Mutating an antibody Fv against a Lachnospiraceae helix-turn-helix protein

Target sequence: MENITSNLRNVRTEKNISQLELSAKTGISVRCIKYYEALTRIPSLLNAYKLSETLETPITELFPYSDKTT

Starting Fv: VH: QVQLVQSGAEVKKPGASVKVSCKASGYTFTKYSMSWVRQAPGQGLEWMGVIYRGGSTAYAQKLQGRVTMTTDTSTSTAYMELRSLRSDDTAVYYCARRDQGSMDVWGQGTTVTVSS VL: DIQMTQSPSSLSASVGDRVTITCRASEDIEDYLSWYQQKPGKAPKLLIYAADKLDTGVPSRFSGSGSGTDFTLTISSLQPEDFATYYCQQSHNKRTFGQGTKLEIK

A model of the two together, with the target as the first chain:
């Protein structure tokens, strides 16, 4: 969470997919999708893969890791 | 210094294609996605699409089927190709680095003129 | 599609004035709004992201506010270099720019 951000909303909307449509395609509830977009909850590994496959976008784009060691 | 340098101006005829390059320097190219935005003479900004760091893309609906965005990570260069050009494609074309959905670094722009 | 309407389309103001530009979304876009500045012949420059967050290196006289459908960009004390066109952009669903606001300095 400290070094992870969510790009899920940006990618989903840029690919013109609604939260409801994404929910139907992944089996992830709309409530959880909202949590993942706001990053108030981190998706499980399984759910991250479902999102990645459905959106045809790598997990590292959906939830980028930021290295802040300087 | 973070910088995006685009290829030079192009003059094209209707029906042709154009491919604009955007070379990045001063940052880790593979850590950011790239958006493309255009601006017709005297008009506002129009978002064209994005290529994500993993190579997948999303395009504005009105350009779907005519546009292709690619990258070459070995040269840190992004490309935008627009096919089947029309006179209303005359514009300045910008590449812009994406950070969290905002476009924080922009190229200098490439003028593409489409005329008979 | 989400339409972004800016007000005013243009305005004139004097150095030192407080200037406010508004942006209205046709539907709720939460805080997914950015502001860009574009000077003639130049590429746009990011000023504000997430409605109210100042991009690095942007002078503190710039501020953003709002959420939902109504947003403002404020310049607290106008400087000569602030002559430009300002665009809002929503990123809640696809990406849509406002039509722009041209700021002229008297």
């Amino acid at each position: 969470m400290e070094n992870i951000t969510s790009n899920l909303r940006n990618v989903r909307t840029e690919k013109n997919i609604s939260q409801l449509e994404l929910s139907a395609k992944t089996g992830i509830s709309v409530r959880c999708i909202k949590y993942y977009e706001a990053l108030t909850r981190i998706p499980s590994l399984l759910n991250a893969y479902k999102l990645s496959e459905t959106l045809e976008t790598p997990i590292t784009e959906l939830f980028p890791y930021s290295d802040k060691t300087t | 210094q973070v910088q995006l340098v685009q290829s030079g101006a192009e003059v094209k005829k209707p029906g042709a294609s154009v491919k604009v390059s955007c070379k990045a320097s001063g940052y880790t190219f593979t850590k950011y996605s790239m958006s493309w935005v255009r601006q017709a003479p005297g008009q506002g900004l129009e978002w064209m699409g994005v290529i994500y760091r993993g190579g997948s893309t999303a395009y504005a609906q009105k350009l779907q089927g005519r546009v292709t965005m690619t990258t070459d990570t070995s040269t840190s260069t992004a490309y935008m190709e627009l096919r089947s050009l029309r006179s209303d494609d005359t514009a300045v074309y910008y590449c812009a680095r994406r950070d969290q959905g905002s476009m924080d670094v922009w190229g200098q722009g490439t003028t593409v003129t489409v005329s008979s | 599609d989400i339409q972004m309407t800016q007000s005013p389309s243009s305005l004139s103001a004097s150095v030192g004035d407080r200037v406010t530009i508004t942006c209205r979304a046709s539907e709720d876009i939460e805080d997914y709004l950015s502001w860009y500045q574009q000077k003639p012949g130049k590429a746009p420059k990011l000023l504000i992201y997430a409605a109210d967050k100042l991009d690095t290196g942007v002078p503190s006289r710039f501020s953003g506010s709002g959420s939902g459908t109504d947003f403002t960009l404020t310049i607290s004390s106008l400087q000569p270099e602030d002559f430009a066109t300002y665009y809002c952009q929503q990123s809640h669903n696809k990406r849509t720019f406002g039509q722009g606001t041209k700021l002229e300095i008297k």

The site takes in the target's helical stretch from R9 to K15, E37 on another helix, and the loop and helix residues from E56 to K68. Binder residues carry H: or L: for the heavy or light chain, numbered sequentially along each, and unprefixed residues are the target's. All complexes here are models, and all binding outcomes are computed from them, not measured. The starting Fv, which the model cannot place reliably on the target, is the first incumbent.

Note on H:V50R/L:S91H: predicted binding goes down. Both mutations enlarge small side chains, in CDR-H2 and CDR-L3. Neither this candidate nor the incumbent docks convincingly, so contacts cannot explain the drop.

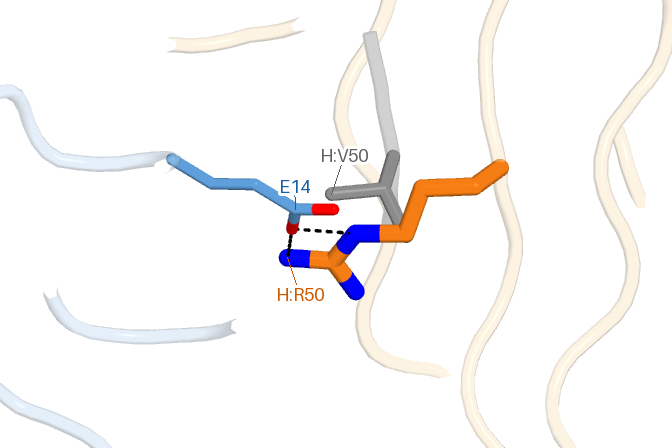
H:V50R near E14, with the old side chain gray, the new one orange and target residues blue. The close-ups each come from a single predicted structure, whose polar contacts are dashed; the discussion ignores those that don't recur across predictions.

Summary for L:K94Y/L:R95T: a predicted setback. CDR-L3 gives up its adjacent positive charges, and the Fv still finds no definite position.

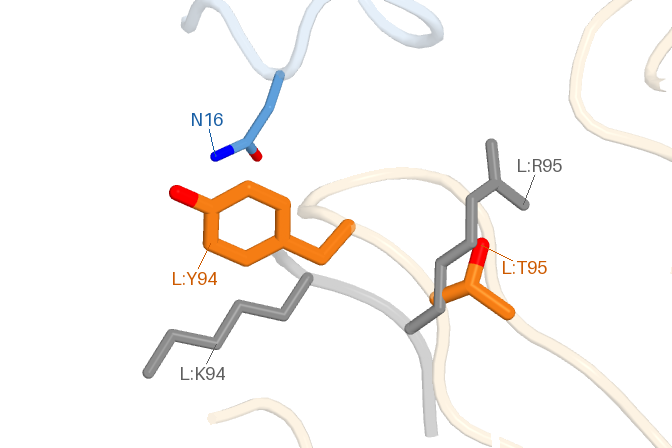
L:K94Y/L:R95T near N16, with the old binder laid onto the new pose.

Under H:Y52W/L:R95F, the interface is expected to become weaker. A larger ring in CDR-H2 and a new one in CDR-L3 leave the docking uncertain. The starting Fv remains the incumbent.

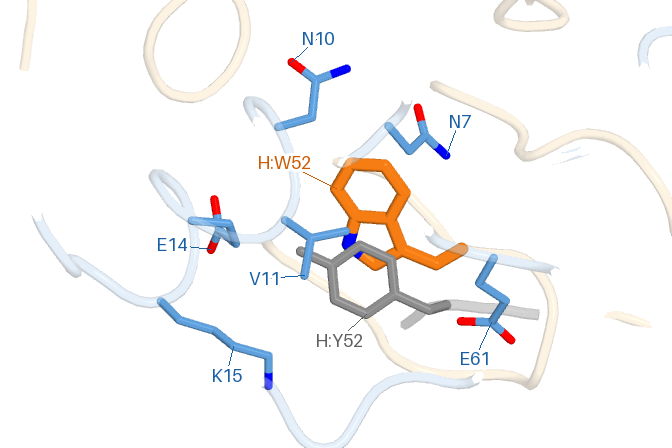
H:Y52W with N10, V11, E14, K15 and E61.

For the H:R53M/H:S56T/H:G101P variant, the modelled interface binds far better, and a well-defined complex appears. In CDR-H2, H:M53 packs against E61 and P64, while H:T56 rests on T57 and hydrogen-bonds to E61 through both backbone and side chain. H:P101 only grazes N10, though proline may stiffen CDR-H3. Methionine plausibly suits the nonpolar parts of this patch, but the mutations share the credit. This becomes the incumbent.

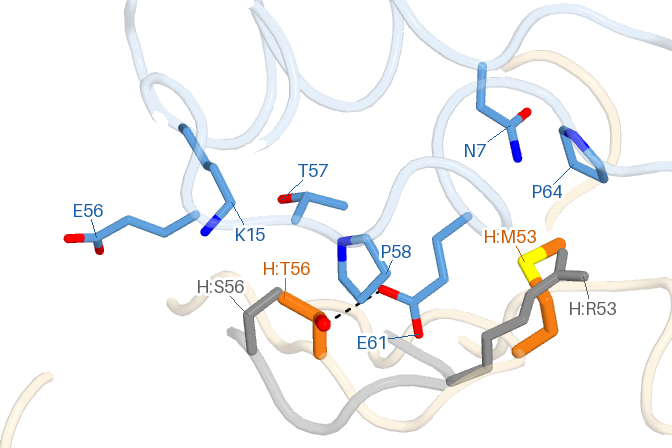
H:R53M/H:S56T with K15, T57, P58, E61 and P64.

With H:V50H/H:Q100S/L:Y32E, predicted binding worsens sharply. In the incumbent, H:V50 packs against E14, H:Q100 hydrogen-bonds to N10, and L:Y32 in CDR-L1 both packs against and hydrogen-bonds to R9. The candidate has no reliable placement. Glutamate could in principle pair with R9, but it lacks the ring that an arginine can lie along.

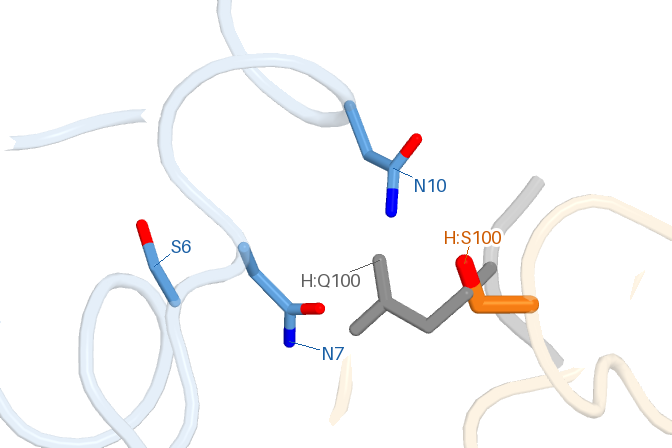
H:Q100S with S6, N7 and N10, the variant laid onto the incumbent's pose.

Note on H:G54F/L:R95K: computed binding goes down. H:F54 keeps the glycine's backbone hydrogen bond to E61 and adds packing on T60 and E61, while its neighbor H:M53 swaps packing on E61 for a backbone hydrogen bond. L:K95 retains arginine's packing and salt bridge with E14 but loses the hydrogen bond to T13. H:Q100 gains a backbone bond to N10. These mixed changes point to no single cause, and the incumbent stays.

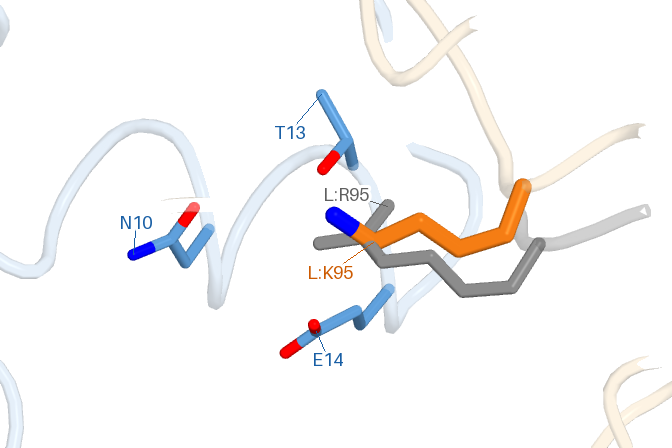
L:R95K with N10, T13 and E14.

Summary for H:G54K/H:T56H: a large predicted setback. Both original residues hydrogen-bond to E61, and with them replaced the complex becomes uncertain. A lysine near glutamate looks attractive, but the loop may depend more on a close fit than on charge.

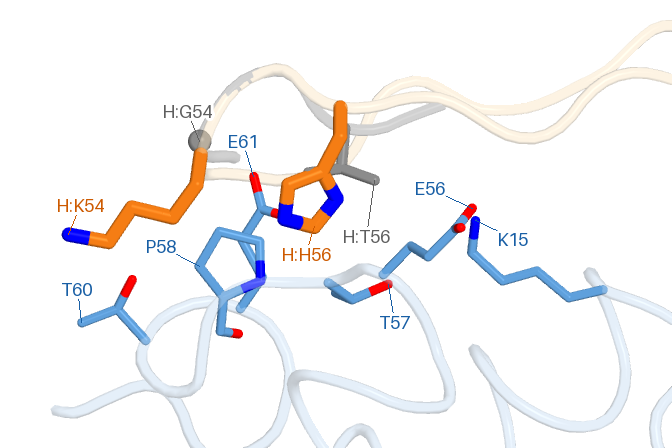
H:G54K/H:T56H with T57, P58, T60 and E61, the variant laid onto the incumbent's pose.

Under H:T56R/L:Y32W, the interface is expected to become much weaker, with no dependable docking. Arginine replaces the compact hydroxyl side chain beside T57 and E61, and tryptophan removes the tyrosine hydroxyl near R9. Either could be responsible.

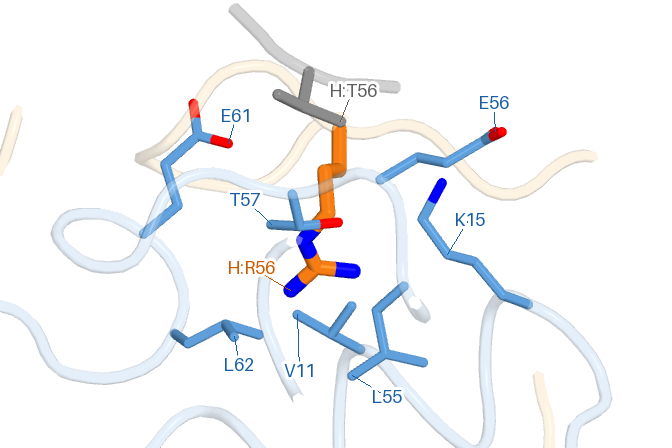
H:T56R with K15, E56, T57 and E61, the variant laid onto the incumbent's pose.

For the H:V50I/H:T57S variant, the modelled interface binds far worse. In the incumbent, H:V50 lies against E14 and H:T57 just brushes K15. Adding a methyl group to one and taking it from the other leaves the Fv without a settled position, a bigger effect than these contacts explain.

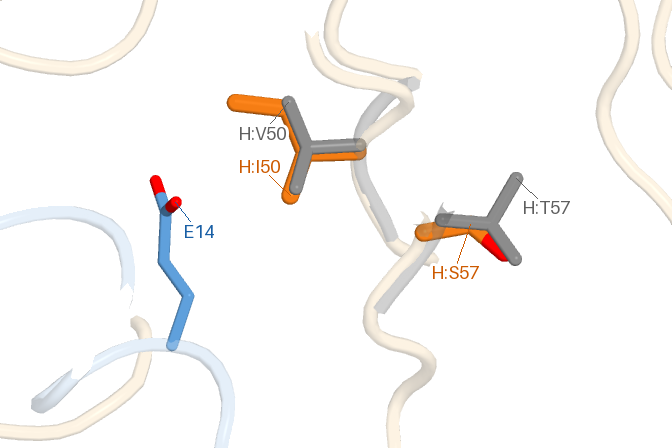
H:V50I/H:T57S near E14, the variant laid onto the incumbent's pose.

With L:K94S/L:R95Y, predicted binding worsens greatly. L:K94 normally packs on N16 and bonds backbone to backbone with T13, while L:R95 hydrogen-bonds to T13 and forms a salt bridge with E14. The candidate cannot be placed reliably, perhaps because a short serine and a bulky ring fit this polar helix end poorly.

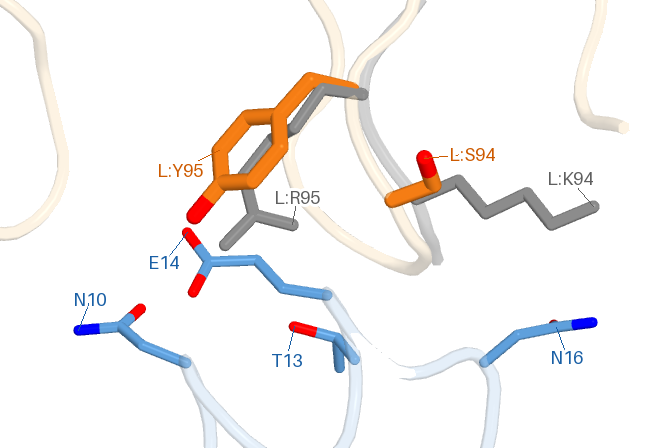
L:K94S/L:R95Y with N10, T13, E14 and N16, the variant laid onto the incumbent's pose.

Note on H:Y52W/H:G54L/H:T56I: computed binding falls steeply, and the defined complex is lost. The incumbent's H:Y52 packs on V11 and E61 and hydrogen-bonds to E14, while H:G54 and H:T56 bond to E61. The mutations add bulk and strip hydroxyls from a loop facing acidic groups, which may leave those groups without partners.

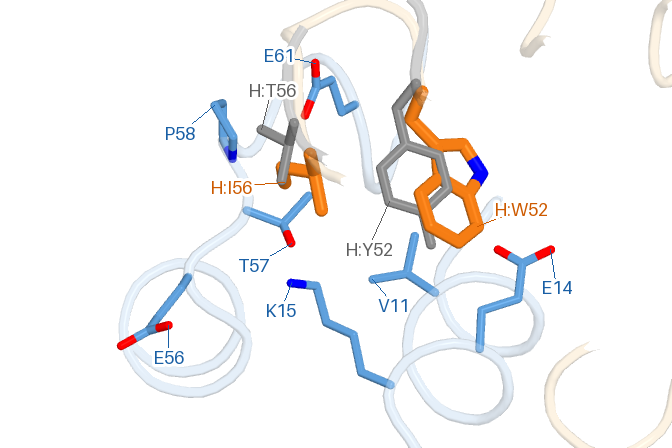
H:Y52W/H:T56I with V11, E14, T57 and E61, the variant laid onto the incumbent's pose.

Summary for L:H92Y/L:R95N: a predicted improvement. The histidine made only glancing contact with R9 and T13, whereas L:Y92 packs along R9 and hydrogen-bonds to it through the backbone. L:N95 trades arginine's contacts with T13 and E14 for a hydrogen bond to E14, so a salt bridge here seems dispensable.

The Fv also shifts. H:S33 and the H:M53 backbone now bond to E61, and H:Y52 packs on K15. In exchange, H:V50 leaves E14, H:M53 leaves P64 and H:G54 loses its bond to E61. The gain may owe as much to this reseating as to either side chain. This is the new incumbent.

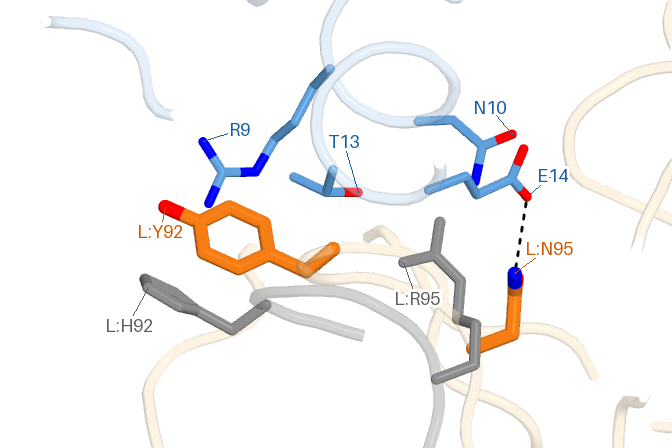
L:H92Y/L:R95N with R9, N10, T13 and E14.

Under L:Y92E/L:N95H, the interface is expected to become far weaker. The ring against R9 and the amide bonded to E14 are both replaced, and the docking turns uncertain. Again, a candidate offering R9 a glutamate in place of a tyrosine fares badly, though neither case isolates that mutation.

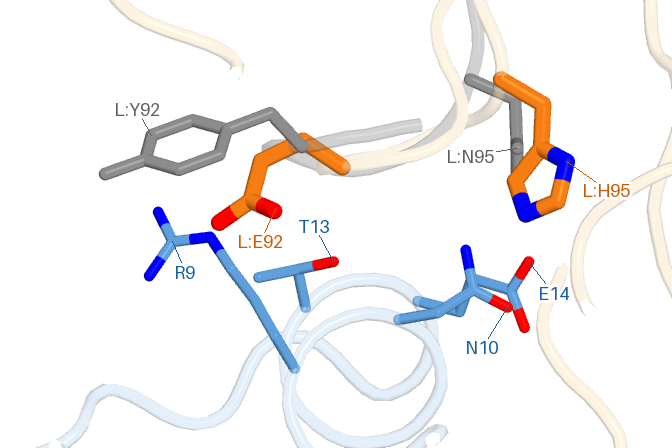
L:Y92E/L:N95H with R9, N10, T13 and E14, the variant laid onto the incumbent's pose.

For the H:G54L/L:Y32W/L:N95K variant, the modelled interface binds worse. H:L54 packs on P58, which glycine hardly reached, and L:W32 extends tyrosine's packing from R9 to N10. L:K95 replaces the hydrogen bond to E14 with a salt bridge and also bonds to N10, while L:N93 gains packing on T13. These richer contacts do not explain the decline, and the incumbent stays.

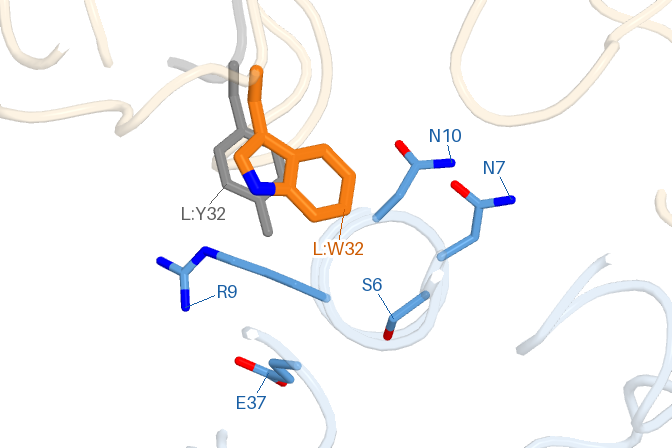
L:Y32W with S6, N7, R9, N10 and E37.

With H:D99Y/H:Q100G, predicted binding improves. H:D99 in CDR-H3 had no lasting target contact, but H:Y99 packs against K68, which also gains salt bridges with H:D104 and L:D55. H:Q100 only skimmed N7, and H:G100 skims N7 and N10. The ring probably supports the lysine's hydrocarbon stem while the aspartates meet its charge, and glycine may let the loop adjust. This becomes the incumbent.

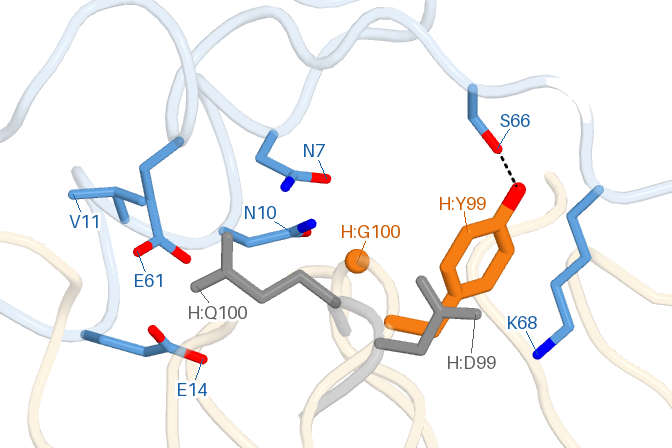
H:D99Y/H:Q100G with N7, N10, S66 and K68.

Note on H:Y52A/H:R98Y: computed binding drops heavily. Alanine removes a ring that packs on V11, K15 and E61 and hydrogen-bonds to E14, while tyrosine removes the H:R98 salt bridge to that same glutamate. No reliable complex remains, plausibly because E14 is stripped of partners in both heavy-chain loops.

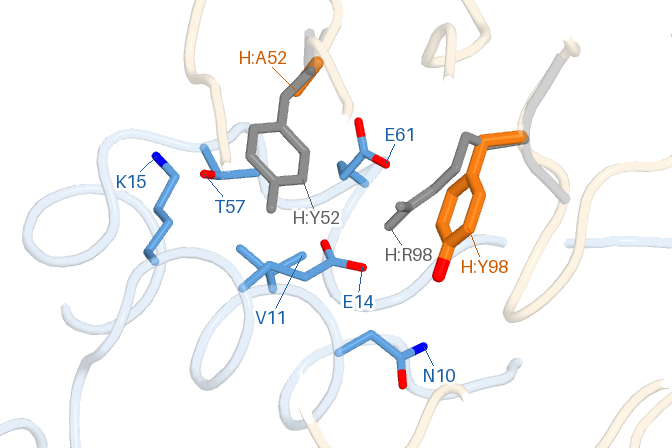
H:Y52A/H:R98Y with V11, E14, K15 and E61, the variant laid onto the incumbent's pose.

The best design carries H:R53M/H:S56T/H:D99Y/H:Q100G/H:G101P/L:H92Y/L:R95N. It has a confidently modelled interface and is predicted to bind far better than the start.

Final Fv: VH: QVQLVQSGAEVKKPGASVKVSCKASGYTFTKYSMSWVRQAPGQGLEWMGVIYMGGTTAYAQKLQGRVTMTTDTSTSTAYMELRSLRSDDTAVYYCARRYGPSMDVWGQGTTVTVSS VL: DIQMTQSPSSLSASVGDRVTITCRASEDIEDYLSWYQQKPGKAPKLLIYAADKLDTGVPSRFSGSGSGTDFTLTISSLQPEDFATYYCQQSYNKNTFGQGTKLEIK

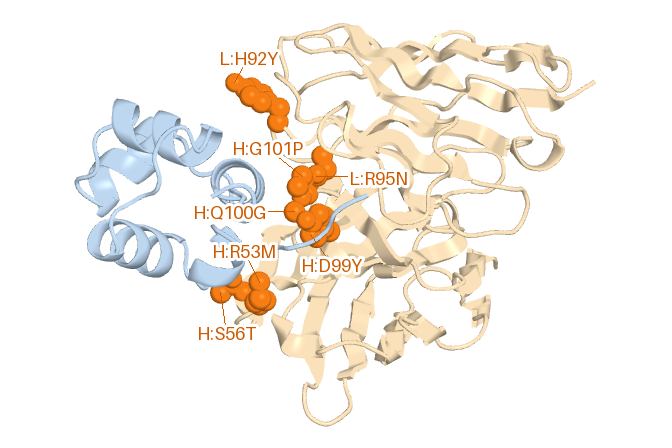
The whole final complex, with the target pale blue, the binder pale orange and side chains that differ from the start as orange spheres.

The predictions favor a binder that surrounds E14, with a positive charge at H:R98, hydrogen-bonding side chains at H:Y52 and L:N95, and packing from H:W47 and H:A58. Around E61 and P58 they favor a flexible nonpolar H:M53, a glycine at H:54 and a small hydroxyl at H:S33. H:T56 supplies another compact hydroxyl, ending up hydrogen-bonded to K15 and the E56 backbone.

The target's long basic side chains appear to suit tyrosines: L:Y32 and L:Y92 on R9, H:Y52 on K15, and H:Y99 on K68. The aspartates H:D104 and L:D55 pair with K68, although the like charge of H:R97 sits nearby. L:K94 holds T13 and N16, and H:P101 covers N10.

The predictions disfavor larger residues at H:50, H:54 and H:56, replacing H:Y52, and exchanging the tyrosines at R9 for glutamate. Each of these was tried only alongside other mutations, so the individual assignments are inferences. Added contacts or an extra salt bridge are no guarantee of better predicted binding at this site.